User: Which surface does this binder cover on its target, an Hpt domain-containing protein from Desulfovibrionaceae?

Target: MTLLEAMRDAGVDVAETLRRFSGNEALLERFMRAFPQDETFSALSAAVDGARYDEAGRLAHTLKGIAGNLGFQRLQERCADLVSAARETRPADVTAIFDDVAAEHRLLLALLEQAD

Starting binder: MEEEEEEEEEEEEEEREAERIPFILKLIKRIEELLKEDKDGDKEERDRILDKVVRKAFRALFTGPWGGFEEIVEYIKEVIKEIEERRRRRRRR

Predicted starting complex, target first:
Amino acid sequence: MTLLEAMRDAGVDVAETLRRFSGNEALLERFMRAFPQDETFSALSAAVDGARYDEAGRLAHTLKGIAGNLGFQRLQERCADLVSAARETRPADVTAIFDDVAAEHRLLLALLEQAD
Amino acid sequence: MEEEEEEEEEEEEEEREAERIPFILKLIKRIEELLKEDKDGDKEERDRILDKVVRKAFRALFTGPWGGFEEIVEYIKEVIKEIEERRRRRRRR
């Protein structure tokens, strides 16, 4: 099963995402495979652990953008929720929403490992 | 009012970012084409070059502050130039 087939089965809108990448499947796959190496999630995790909620909001906004460009819609939505909670100074919600962000991140990493 | 202005700024930023992806992809596709035409190159080297370019482009396009786009464009153009110069030297043989 190809990476893009696995992503589609997991709910990624591959067709829309592929249009953003000009129909280049191999290149989209290379960008998706770069996702686990990006430091944004681990930095977000550290910011939440350190109760640095303004920084967490900024990092979640970055992660939201990454997710949107790669078609990771569920992750994107959880990041948007985290951004809102941080901007509205709701720290208990930031922590709870981060657990959902981490769960989505873990699922995506599992998909990437499976297709390798 | 502040909320509306913030939403408009986010939409404009997203539109600018969406325009950057096709431009970068065109440059990376040029690298891919040049590497395919290089009969002396092997698949592992092509993948290494493309993976490195993609990792840098990922950072610049998706994670970086707004200043990283011009830097990644310069980097990719230098990679293209190096590949083209390597091809010219081989043609002289």

Advisor: Its first two helices cover a mostly helical patch. Target F21, L27, F31, F35, I66 and L70 supply hydrophobic surface, with R20, R30 and R87 adding positive charge. All structures and binding effects here are model predictions, not experimental findings.

User: Take binder L to I at position 25, F to A at 58 and T to V at 63. L25 touches target F21, L27 and F31; F58 touches target F31, A34, F35, D38, I66 and L70; T63 touches target T62 and I66. Gain or loss?

Advisor: A large predicted loss, with no reliable placement on the target. Removing the broadly contacting ring at 58 is the likeliest cause.

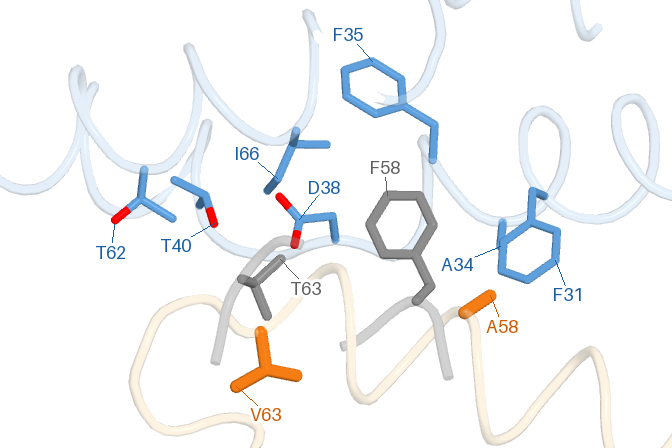
F to A at 58 and T to V at 63 near target F31, F35 and I66, with old side chains gray, new ones orange and target residues blue. In every panel, a dashed line is a polar contact in that particular model; the description keeps to bonds found in a majority of the models.

User: Is F to Q at 58, with L to F at 61, likely to be harmful? Binder L61 only grazes target F31.

Advisor: Yes, likely very harmful. The new F61 packs against target F31, but Q58 reaches only F31 and A34. A polar amide probably covers this hydrophobic patch poorly.

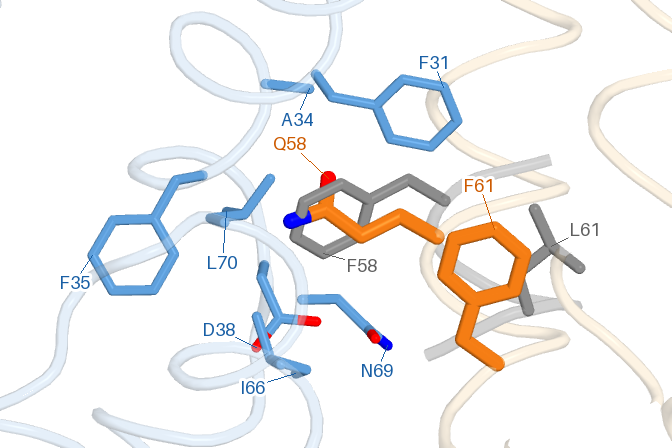
F to Q at 58 and L to F at 61 near target F31, A34 and I66.

User: Identify the impact of L to R at 50, again with L to F at 61. Binder L50 lies against target R30.

Advisor: Predicted binding falls sharply, and the docking becomes uncertain. The new arginine may repel target R30, though the bulkier F61 could also contribute.

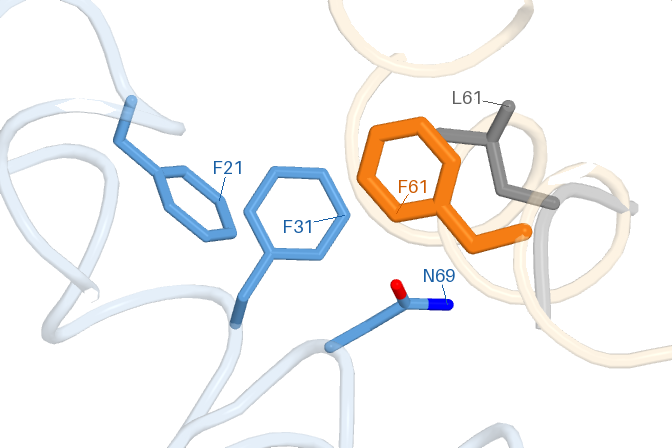
L to F at 61 near target F21, F31 and N69.

User: Would E to W at 14, which lacks a lasting contact, and F to H at 58, on the hydrophobic patch, gain or lose?

Advisor: They lose heavily in the predictions. W14 meets target H61 and G65. H58 hydrogen-bonds to the target F31 backbone but misses D38 and L70, suggesting that a smaller, polar ring cannot replace phenylalanine.

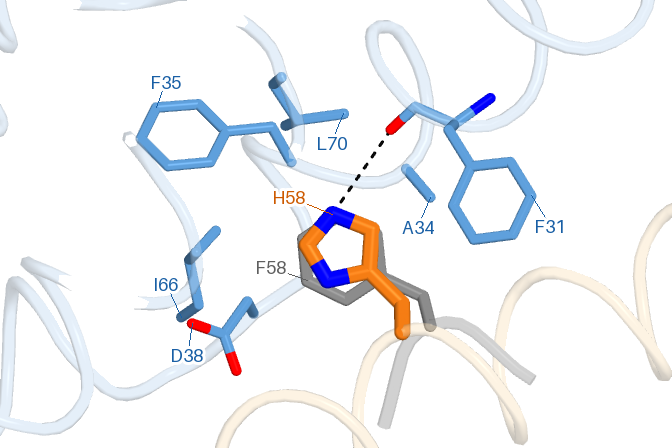
F to H at 58 near target F31, F35 and L70.

User: Would L to M at 50 and V to E at 54 hurt? Both binder residues touch target R30, and V54 also touches F31.

Advisor: Yes, badly, by prediction, and no dependable pose emerges. Burying a charge beside target F31 may be the problem.

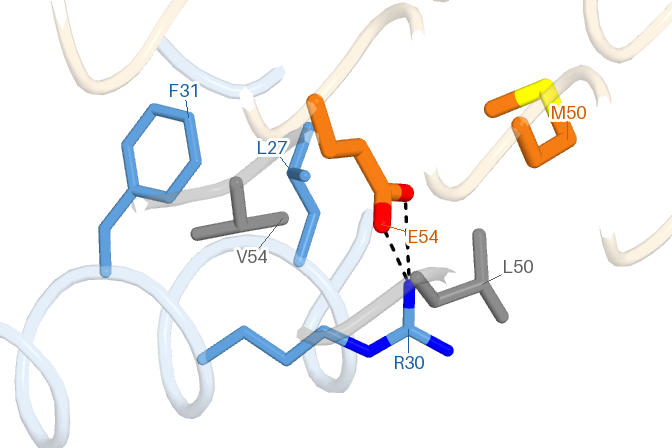
L to M at 50 and V to E at 54 near target R30 and F31.

User: What is the impact of revisiting F to A at 58 and T to V at 63, adding R to H at 59, which has no stable contact?

Advisor: Computed binding drops steeply, without a trustworthy pose. The missing ring is again the main suspect.

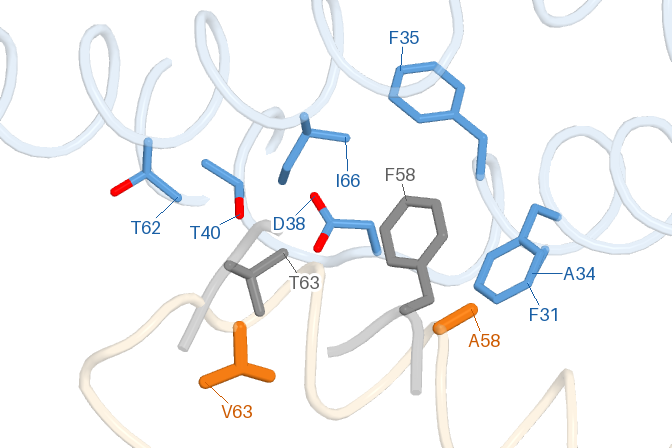
F to A at 58 and T to V at 63 near target F35, T62 and I66.

User: Gain or loss for V to S at 54, F to V at 58 and F to L at 62? All three touch target F31, and binder F62 also meets I66 and N69.

Advisor: A large modelled loss, with the pose unresolved. Shrinking all three probably strips too much cover from target F31.

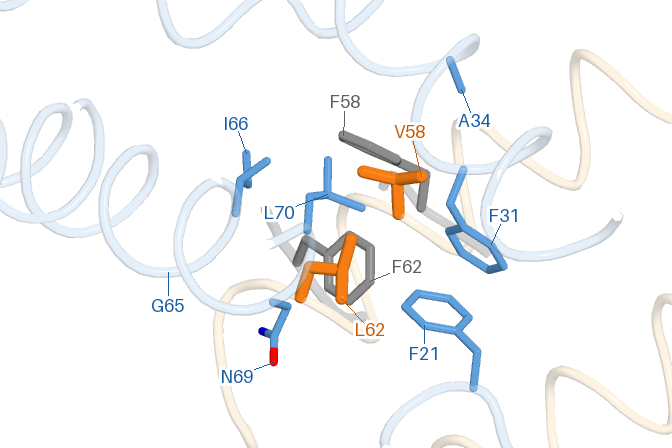
F to V at 58 and F to L at 62 near target F31, I66 and N69.

User: Is I to R at 28 with F to N at 62 harmful? Binder I28 contacts target L27 and F31, which F62 also touches.

Advisor: Likely very harmful. The mutant finds no convincing placement, plausibly because two hydrophobic contacts turn polar.

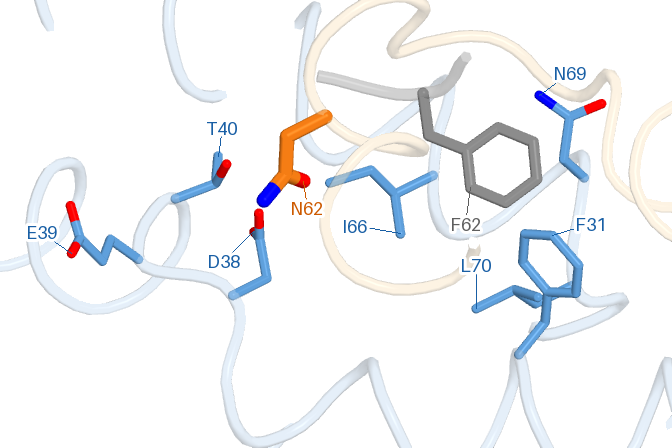
F to N at 62, overlaid on the earlier pose, near target F31, I66 and N69.

User: Identify the impact of I to V at 21, D to L at 51 and T to I at 63. Binder I21 touches target R20, D51 forms a salt bridge with R30, and T63 meets T62 and I66.

Advisor: Predicted binding decreases greatly. I63 keeps its contacts, but V21 hardly reaches target R20 and L51 loses the bridge. Either loss could matter.

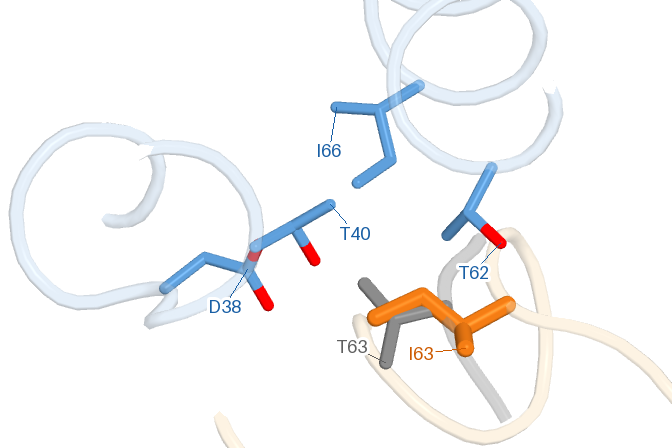
T to I at 63 near target T62 and I66.

User: Would E to Q at 17 and L to I at 25 gain or lose? Binder E17 has no persistent contact; L25 touches target F21, L27 and F31.

Advisor: A predicted gain, so this mutant becomes the current lead. I25 keeps those partners, Q17 gains none, and binder F62 loses target I66. The contacts do not explain the improvement.

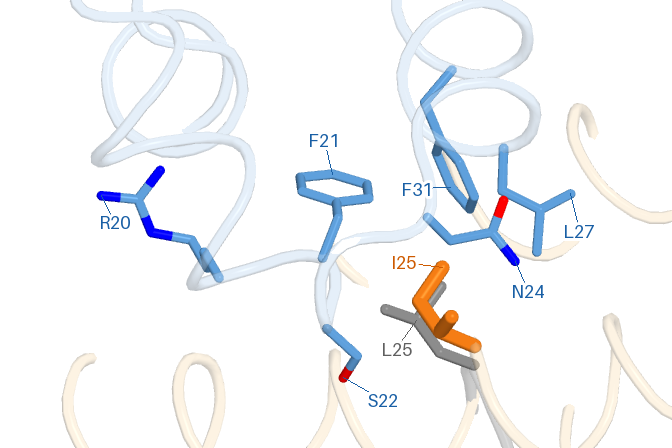
L to I at 25 near target F21, L27 and F31.

User: On that lead, is L to V at 50, beside target R30, with F to I at 58, on the hydrophobic patch, harmful?

Advisor: Yes, likely severely. V50 keeps target R30, but I58 retains only F31 and I66, and binder I25 loses F31. Binder E32 bridges to R30 and F62 regains I66, yet these apparently cannot replace the ring's breadth.

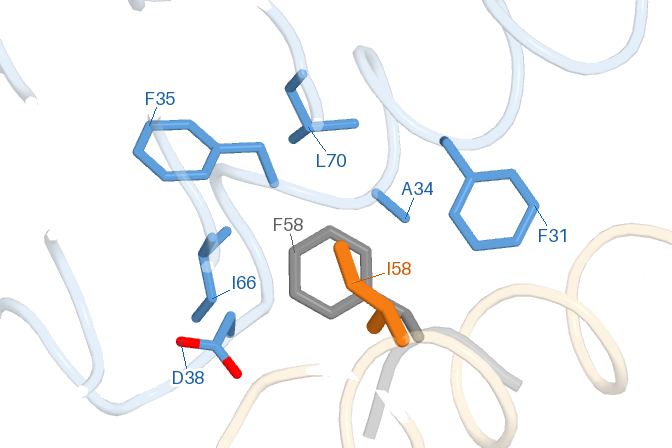
F to I at 58 near target F31, F35 and I66.

User: What is the impact of D to L at 47, F to I at 58 and F to Y at 62? Binder D47 bridges to target R30, F58 spans the patch, and F62 touches F31 and N69.

Advisor: Modelled binding weakens drastically. The bridge disappears, I58 keeps only target A34, Y62 merely brushes T62 and I66, and binder T63 loses I66. Charge pairing and packing probably both suffer.

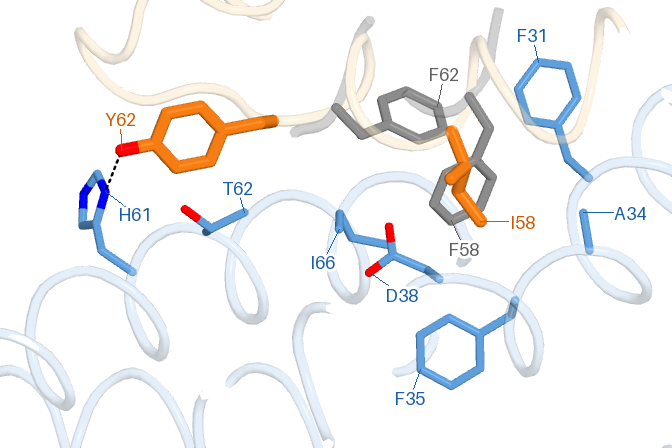
F to I at 58 and F to Y at 62 near target A34, T62 and I66.

User: Gain or loss for I to Q at 21 and D to E at 47? Binder I21 now touches target R20, F21 and N69; D47 pairs with R30.

Advisor: A large computed loss, although E47 keeps the bridge and binder F62 adds target F21 and I66. Q21 trades its packing for a hydrogen bond to target N69, probably a poor exchange.

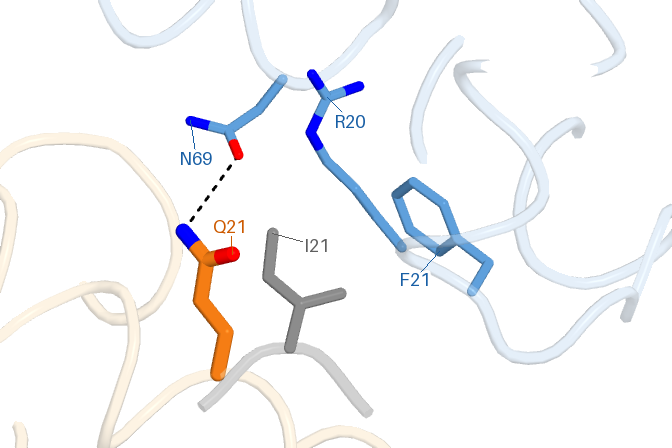
I to Q at 21 near target R20, F21 and N69.

User: Are I to L at 28, K to S at 29 and G to S at 68 harmful? Binder I28 touches target L27 and F31, K29 skims N24 and L27, and G68 has no regular contact.

Advisor: No, likely beneficial, and all three carry forward into the current lead. L28 keeps its partners, S29 hydrogen-bonds to target N24, and S68 stays off the interface. Binder E32 gains target L27 while I25 loses F31. The short serine may fit this edge better, though no mutation is isolated.

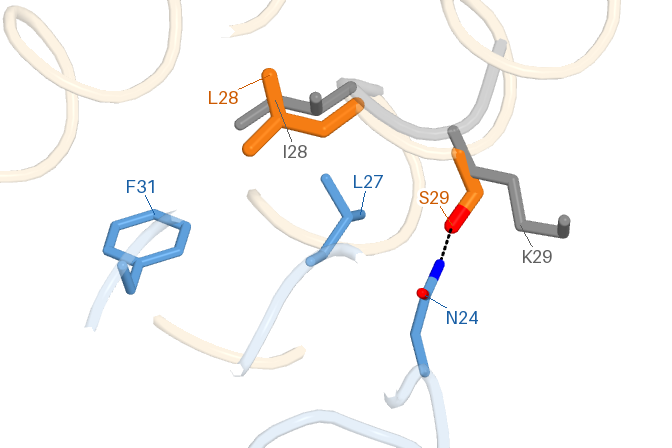
I to L at 28 and K to S at 29 near target N24, L27 and F31.

User: Identify the impact of D to E at 40 and W to E at 66, neither in sustained contact with the target.

Advisor: Predicted binding is essentially unaffected, probably because both stay off the interface. The lead stands.

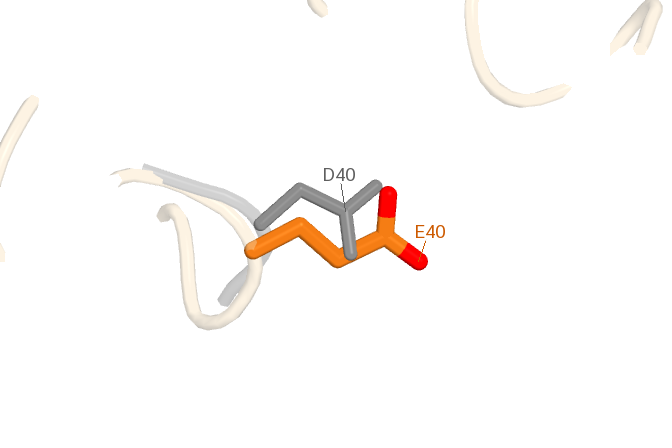
D to E at 40, with no target residue near enough to show.

User: Would E to L at 4, E to D at 6 and I to L at 21 gain or lose? Binder E4 has no lasting partner, E6 bridges to target R87, and I21 touches R20, F21 and N69.

Advisor: Neither, by prediction, so the lead stays. L4 and D6 hold no contacts, and L21 keeps target R20 and F21. Binder E14, Q17 and I25 gain target K64, N69 and F31 respectively, while binder E32 and A57 lose L27 and F31. These shifts may cancel.

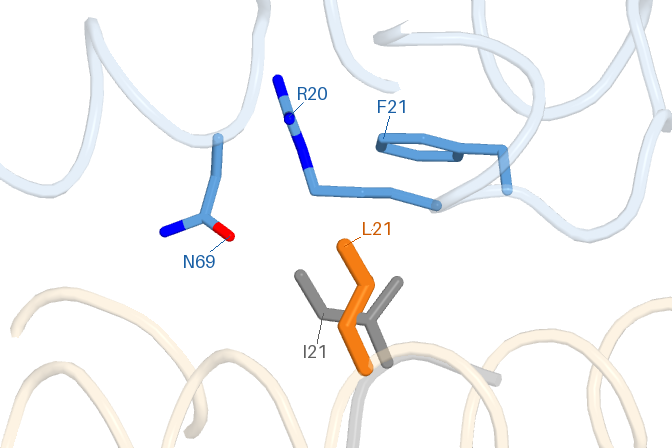
I to L at 21 near target R20, F21 and N69.

User: Is E to D at 6 harmful with I to A at 24 and E to Q at 32? Binder I24 lacks a steady partner; E32 hydrogen-bonds to target N24 and touches L27.

Advisor: Yes, likely harmful. Q32 keeps both contacts, A24 makes none, and binder F62 gains target L70, but D6 loses R87 and binder E10 loses its bridge to K64. Losing both bridges may matter, or alanine may loosen the binder's own packing.

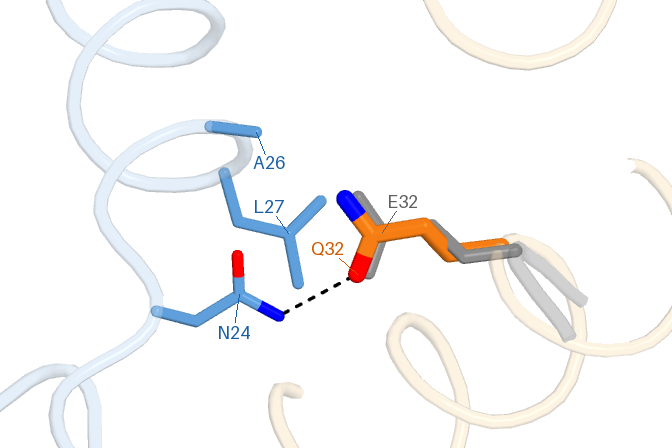
E to Q at 32 near target N24, A26 and L27.

User: What is the impact of E to D at both 6 and 10, which bridge to target R87 and K64 respectively?

Advisor: Expected binding is about unchanged. Both aspartates pair with target R87, D10 hydrogen-bonds to H61, and binder Q17 bonds to N69. These charges seem able to swap partners.

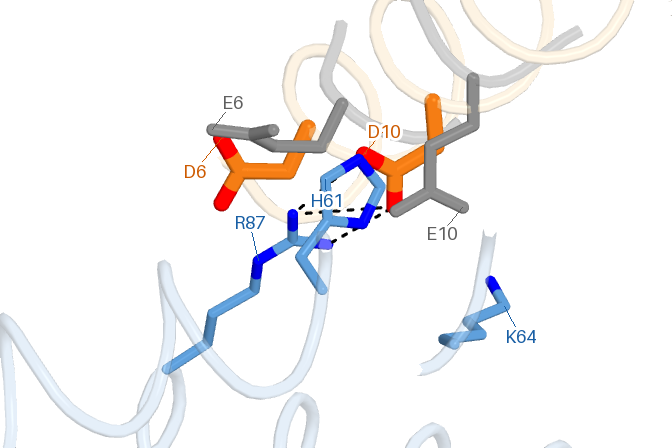
E to D at 6 and 10 near target H61, K64 and R87.

User: Which design is best overall, and what does this target want?

Advisor: The current lead, predicted to bind far better than the start, with a confidently modelled interface. It carries E to Q at 17, L to I at 25, I to L at 28, K to S at 29 and G to S at 68.

Final binder: MEEEEEEEEEEEEEERQAERIPFIIKLLSRIEELLKEDKDGDKEERDRILDKVVRKAFRALFTGPWGSFEEIVEYIKEVIKEIEERRRRRRRR

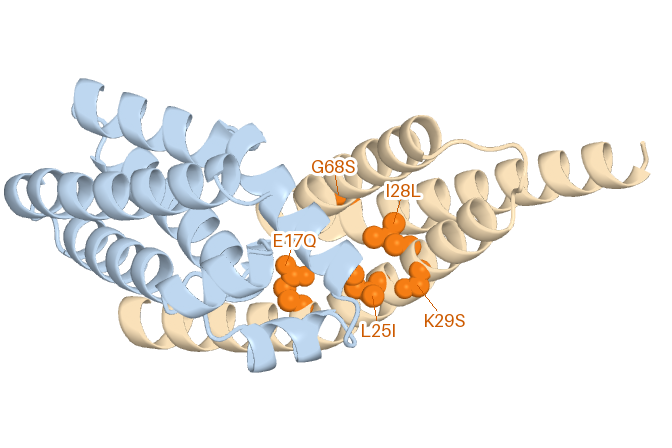
The final complex, with the target pale blue, the binder pale orange and the mutated side chains as orange spheres.

Mutations always come in groups, so individual roles are inferred. The predictions favor hydrophobic cover around target F31: phenylalanine at binder 58 and 62, valine at 54, and branched hydrophobic side chains at 21, 25 and 28, with T63 against target T62 and I66.

At the edges, they favor acids at binder 47 and 51 and leucine at 50 around target R30, plus S29 and E32 bonding to target N24. Binder 6 and 10 tolerate shorter acids together.

They disfavor shrinking or replacing the ring at binder 58, putting polar or charged side chains at 21, 28, 54 or 62, and placing a positive charge beside target R30.